# Side-chain substitutions in a nanobody against microsporidian Rad52

A nonpolar patch ringed by charges poses a double problem: a binder must cover the patch without stripping the surrounding residues of water and leaving them unpartnered. The microsporidian recombination protein Rad52 presents such a site across its strands and adjacent helical surface. The structures and outcomes described here are computed, and none has been measured.

Target sequence: MREEEPRGWKSSAFGRKRVRKISKLLSQKLGPEFISYRPGFNMSKIAYVEGWKVISLANRIFGFNGWSSEIRSISTDYEEAEDKKISLGVSCLVRVMLKDGTYREDIGFGSAENQRSKAAAYEKAKKEAATDALKRALRQFGNSLGNCCYDKNYIREVQRIHKINEKALDSNDLFRNNGGTSEESDKEGDGSFDIDYHDLSDTL

Starting nanobody: EVQLVESGGGLVQPGRSLTLSCAASGFDAGLYITGWYRQAPGKQRELVAAIHNGPGLFADSVKGRFTISRDNAKNSIYLQMNSLRPEDTALYYCAAVRIFPDDTYWGQGTQVTVSS

Numbering is sequential along each chain and follows no antibody scheme. Initially, binder Ile33, Leu47, Ala50, His52, Leu57 and Ile99 together cover target Ile107 and Phe109, while Phe100 and Pro101 of CDR3 meet target Phe41. Each mutant is made from and compared with the incumbent, the best design so far.

## N53H, V97Q and D102Q

Together, N53H, V97Q and D102Q are predicted to impair binding. In the incumbent, CDR2 Asn53 rests on target Asp77, while CDR3 Val97 grazes target Arg136 and binder Asp102 lies near target Asp132. Glutamine should relieve the repulsion between those acids, but the mutant has no reliable pose to explain its decline.

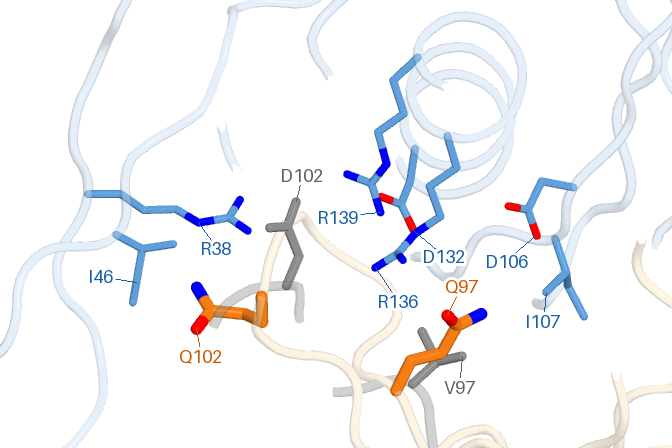
D102Q and V97Q overlaid on the earlier pose near target Asp132 and Arg136, with old side chains gray, new ones orange and target residues blue. These views use one predicted model apiece and draw its polar contacts as dashes; only those that persist from model to model count as bonds in the text.

## L57Y, R98G and D102S

Predicted binding is reduced by L57Y, R98G and D102S. CDR2 Leu57 originally lies against target Ser73, Ser91, Cys92 and Ile107, and CDR3 Arg98 brushes target Arg136. Tyrosine needs more room and glycine may loosen the loop, but the new contacts are too uncertain to separate these possibilities.

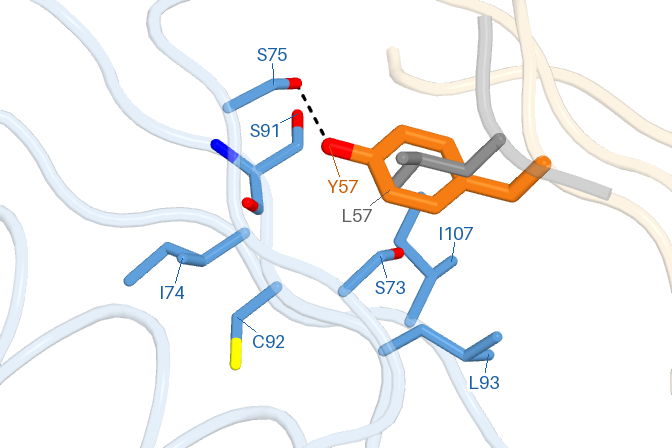
L57Y beside target Ser73, Ser91, Cys92 and Ile107.

## P55V, A59L and D103S

The combination of P55V, A59L and D103S is predicted to be harmful. In CDR2, Pro55 and Ala59 only skim target Ser75 and Glu105, respectively, and CDR3 Asp103 has no consistent partner. These marginal contacts do not explain why the mutant cannot be placed reliably.

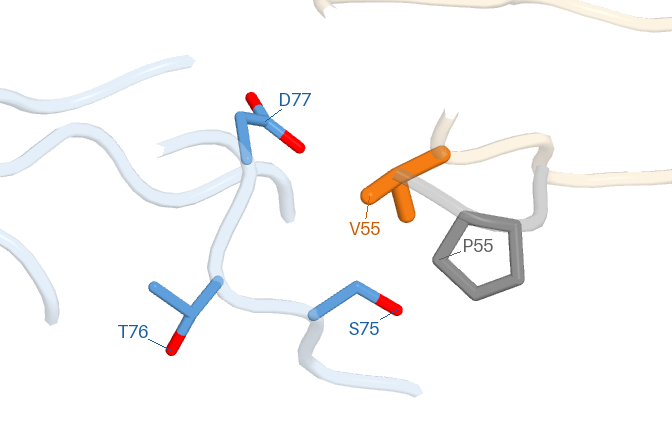
P55V near target Ser75, Thr76 and Asp77.

## G54R, L57D and F100D

Introducing G54R, L57D and F100D is predicted to diminish binding, and no dependable pose results. Arginine adds bulk where CDR2 Gly54 skirts target Ser75 to Asp77. The aspartates replace binder Leu57, against target Ile107, and Phe100, against target Arg38 and Phe41; burying carboxylates there could be costly.

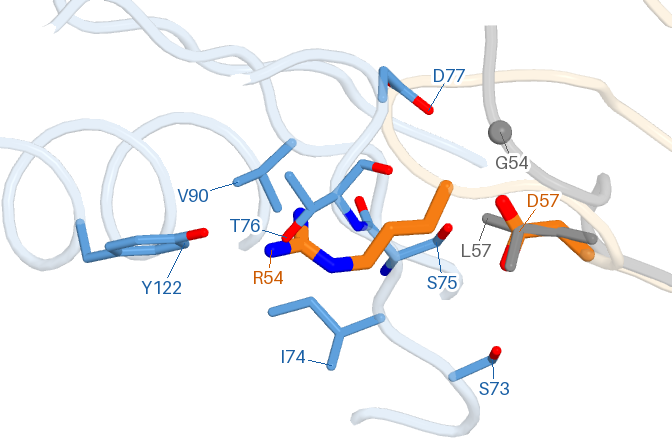
L57D and G54R overlaid on the earlier pose near target Ser73, Ser75 and Asp77.

## G54K, L57S and F100Q

At the same positions, G54K, L57S and F100Q are predicted to be deleterious. Lysine removes glycine's flexibility, while serine and glutamine offer less nonpolar surface to target Ile107 and Phe41. Lost hydrophobic cover could account for both this mutant and the previous one, although neither has a trustworthy pose.

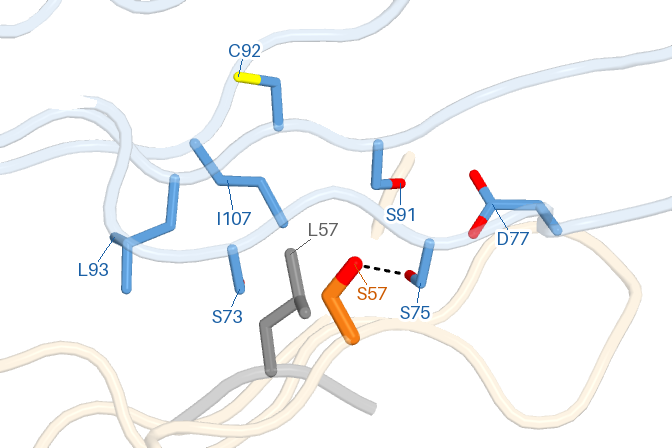
L57S beside target Ser73, Ser91 and Ile107.

## H52Y, L57V and D102Y

With H52Y, L57V and D102Y, predicted binding is reduced. CDR2 His52 sits against target Asp77, Tyr78 and Phe109, where a larger ring may fit poorly. Valine shortens the binder's reach toward target Ile107, and the second tyrosine trades charge for bulk near target Asp132. The resulting contacts are unresolved.

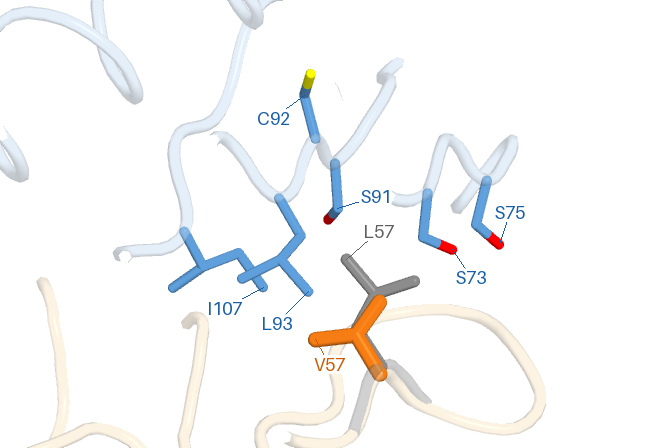
L57V overlaid on the earlier pose near target Ser91, Leu93 and Ile107.

## G54D, R98D and P101Y

The substitutions G54D, R98D and P101Y are predicted to impair binding. They add an acid near target Asp77, reverse a CDR3 charge and remove the proline resting on target Phe41 and Ile46. Repulsion or an altered loop shape is plausible, but the mutant's placement is too doubtful to show either.

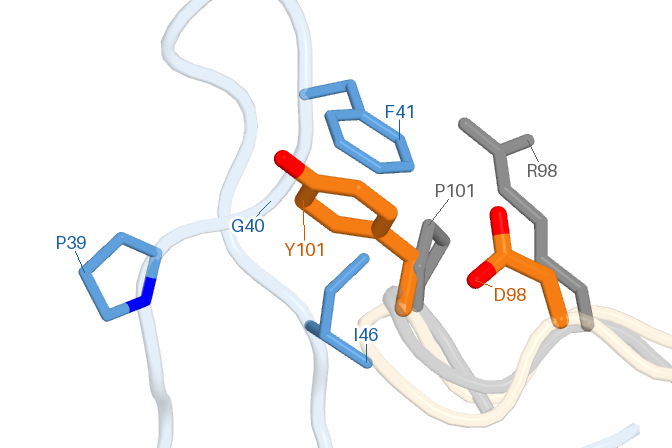
P101Y and R98D overlaid on the earlier pose, with target Phe41 and Ile46.

## I33L, H52Y and V97D

Combining I33L, H52Y and V97D is predicted to be harmful, and yields no well-defined complex. CDR1 Ile33 originally covers target Ile107 and Phe109, sharing the latter with binder His52. Reshaping both side chains may disturb this packing, whatever attraction the new aspartate has for target Arg136.

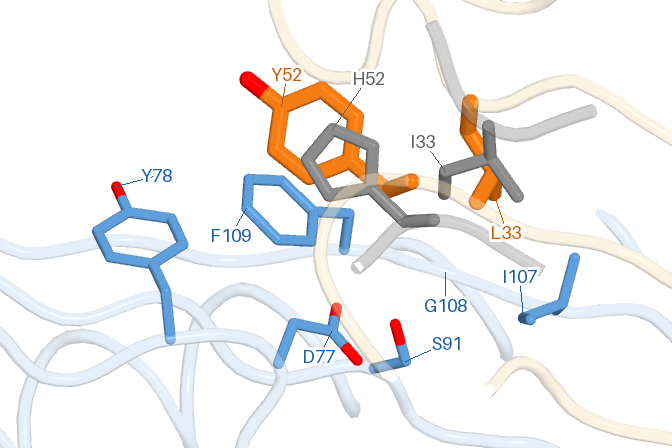
H52Y and I33L near target Asp77, Ile107 and Phe109.

## L31I, V97Y and T104W

Jointly, L31I, V97Y and T104W are predicted to diminish binding. CDR1 Leu31 makes no lasting contact, while CDR3 Val97 and Thr104 lightly touch target Arg136. Two large rings might crowd that arginine, though the model cannot locate them with confidence.

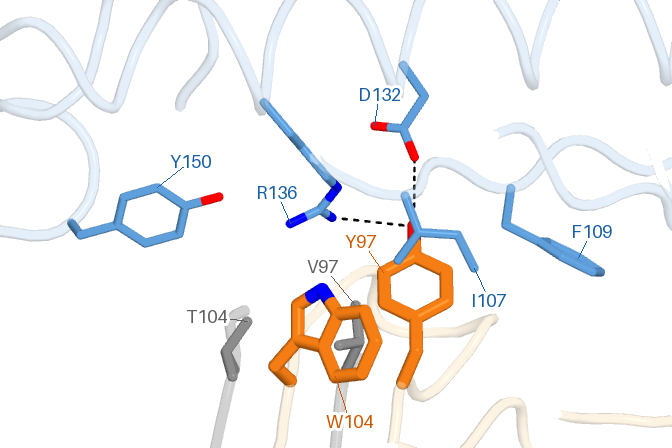
V97Y and T104W near target Arg136 and Tyr150.

## L57Y, P101S and D102G

The mutant carrying L57Y, P101S and D102G has reduced predicted binding. Tyrosine replaces the leucine beside target Ile107, and CDR3 loses both the proline against target Phe41 and the acid near target Asp132. No clear pose emerges, perhaps because adjacent serine and glycine make the loop too mobile.

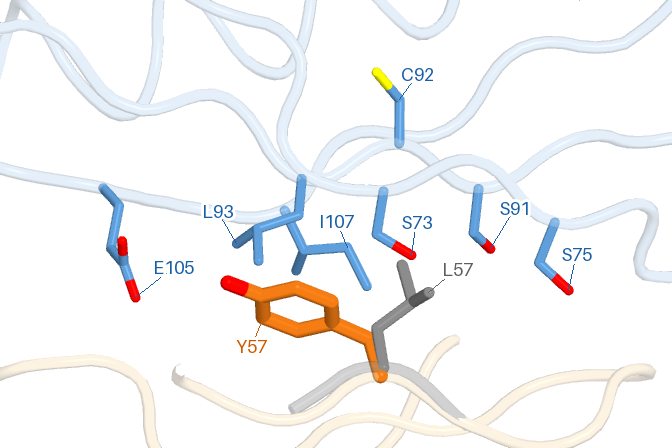
L57Y overlaid on the earlier pose near target Leu93, Glu105 and Ile107.

## N53E, R98G and D102S

As a set, N53E, R98G and D102S are predicted to be deleterious. Glutamate may repel target Asp77, which neutral binder Asn53 contacts, while CDR3 loses charged side chains near target Arg136 and Asp132. Again the pose is uncertain. No mutant replacing binder Asp102 has improved, despite its acidic neighbour, and the starting design remains the incumbent.

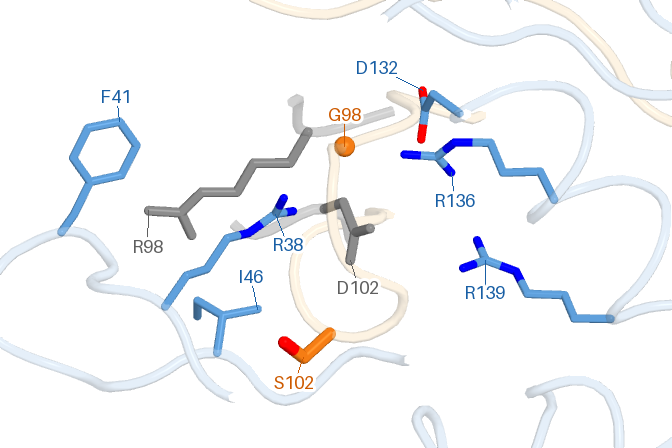
D102S and R98G overlaid on the earlier pose near target Arg38, Asp132 and Arg136.

## P55Q, A59K and F100W

Predicted binding is reduced with P55Q, A59K and F100W. Glutamine replaces a rigid proline near target Ser75, lysine could in principle pair with target Glu105, and tryptophan enlarges the ring facing target Arg38 and Phe41. Without a credible pose, the cause of the decline stays open.

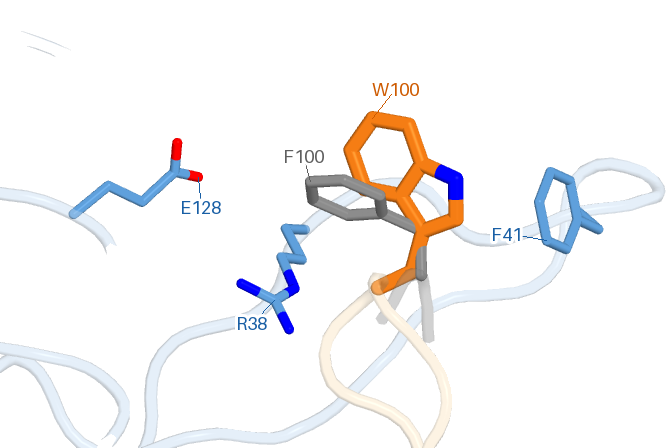
F100W overlaid on the earlier pose near target Arg38, Phe41 and Glu128.

## I33P, L57Y and F100R

Together, I33P, L57Y and F100R are predicted to boost binding greatly, and this mutant becomes the incumbent. The pose shifts. Binder Tyr57 exchanges leucine's contacts for packing against target Leu93 and Glu105, with a hydrogen bond to the glutamate; a ring bearing a hydroxyl suits such mixed surroundings. Binder Pro33 retains target Ile107 and Phe109, while Arg100 keeps target Phe41 and trades Arg38 for Gly40.

Elsewhere, binder Tyr32 and Tyr37 gain packing against target Phe109 and Asp106, and binder His52 hydrogen-bonds to target Ser75. Binder Asp60 loses its salt bridge to target Arg72, and binder Ile99 and Pro101 leave target Phe109 and Ile46. Because L57Y also occurs in two poorer mutants, any benefit from it appears to depend on the accompanying substitutions.

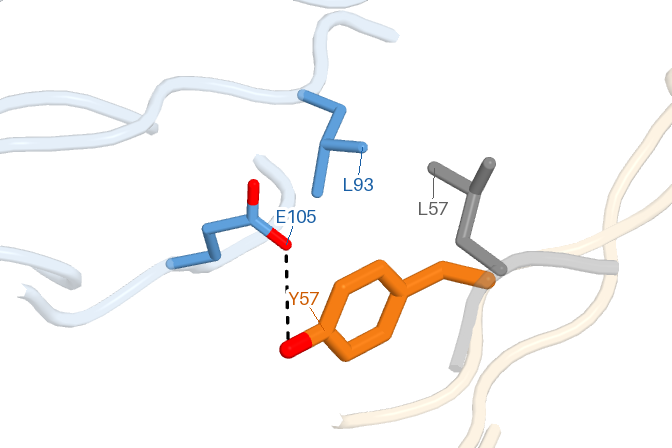
L57Y beside target Leu93 and Glu105, with the old binder overlaid on the new pose.

## Y57K, V97T and D103M

Introducing Y57K, V97T and D103M is predicted to impair binding severely, so the incumbent stands. Lysine removes the ring that meets target Leu93 and Glu105. In the incumbent's shifted pose, binder Val97 contacts target Gly108 and Arg136, while binder Asp103 rests on target Ile46 and hydrogen-bonds through its backbone to Arg136. Disturbing CDR2 and CDR3 together may explain why no convincing complex forms.

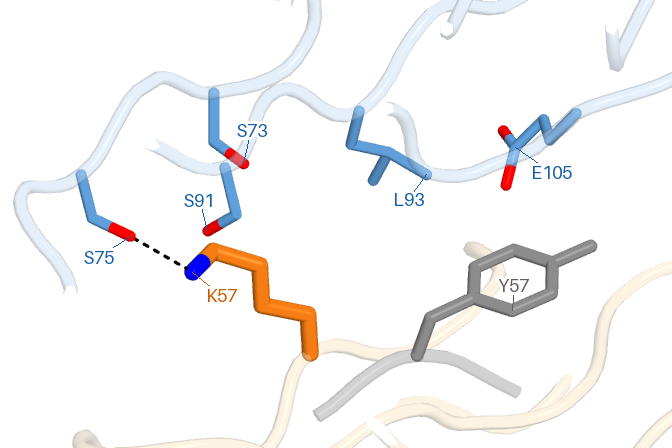
Y57K near target Ser91, Leu93 and Glu105.

## N53R, P55M and V97T

The combination of N53R, P55M and V97T is predicted to be beneficial and is carried forward. Binder Asn53 contacts target Asp77 and hydrogen-bonds to the backbone of Thr76 and Asp77; the longer Arg53 instead lies against target Tyr78 and forms a salt bridge with Glu80. Binder Met55 reaches target Asp77, where proline has no stable contact. Binder Thr97 keeps target Arg136 but not Gly108.

Binder His52 and Arg100 gain target Phe109 and Ile46, respectively. Conversely, binder Tyr32 leaves target Phe109, binder Pro33 and Ala50 leave target Ile107, and binder Asp60 approaches the like charge of target Glu105. Better complementarity with the acidic strand plausibly outweighs these costs, although no substitution is tested alone.

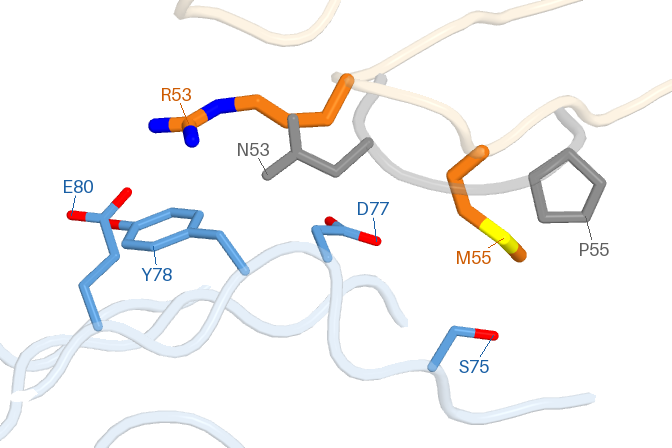
N53R and P55M near target Asp77, Tyr78 and Glu80, with the old binder overlaid on the new pose.

## I33P, N53R, P55M, L57Y, V97T and F100R combined

The best design carries these six substitutions. Its predicted binding is greatly improved over the start, with an interface modelled at moderate confidence.

Final sequence: EVQLVESGGGLVQPGRSLTLSCAASGFDAGLYPTGWYRQAPGKQRELVAAIHRGMGYFADSVKGRFTISRDNAKNSIYLQMNSLRPEDTALYYCAATRIRPDDTYWGQGTQVTVSS

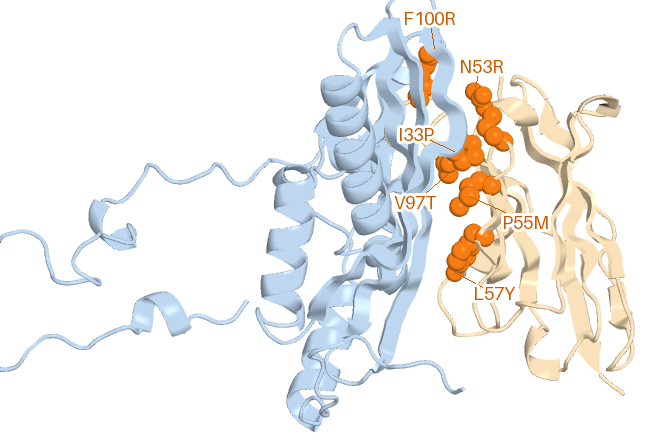
The final complex, with the target pale blue, the binder pale orange and substituted side chains as orange spheres.

The predictions favor a nonpolar centre with a polar, charge-matched rim. Binder Pro33, Leu47 and His52 cover target Ile107 and Phe109. Beside them, binder position 57 suits a hydrogen-bonding aromatic that reaches target Leu93 and Glu105, at least alongside binder Pro33 and Arg100. Position 53 suits a long cation directed at target Glu80.

In CDR3, Ile99, Arg100 and Tyr105 supply packing against target Phe41, and small threonines at 97 and 104 accommodate target Arg136. Binder Arg98 forms salt bridges with target Glu128 and Asp132, and binder Asp102 with target Arg38 and Lys135, although both look dispensable at the start. With the caveat that substitutions always come in groups, the predictions disfavor removing these charges, placing small or charged residues at 57, loosening CDR3 with glycine, and crowding target Arg136 with large rings.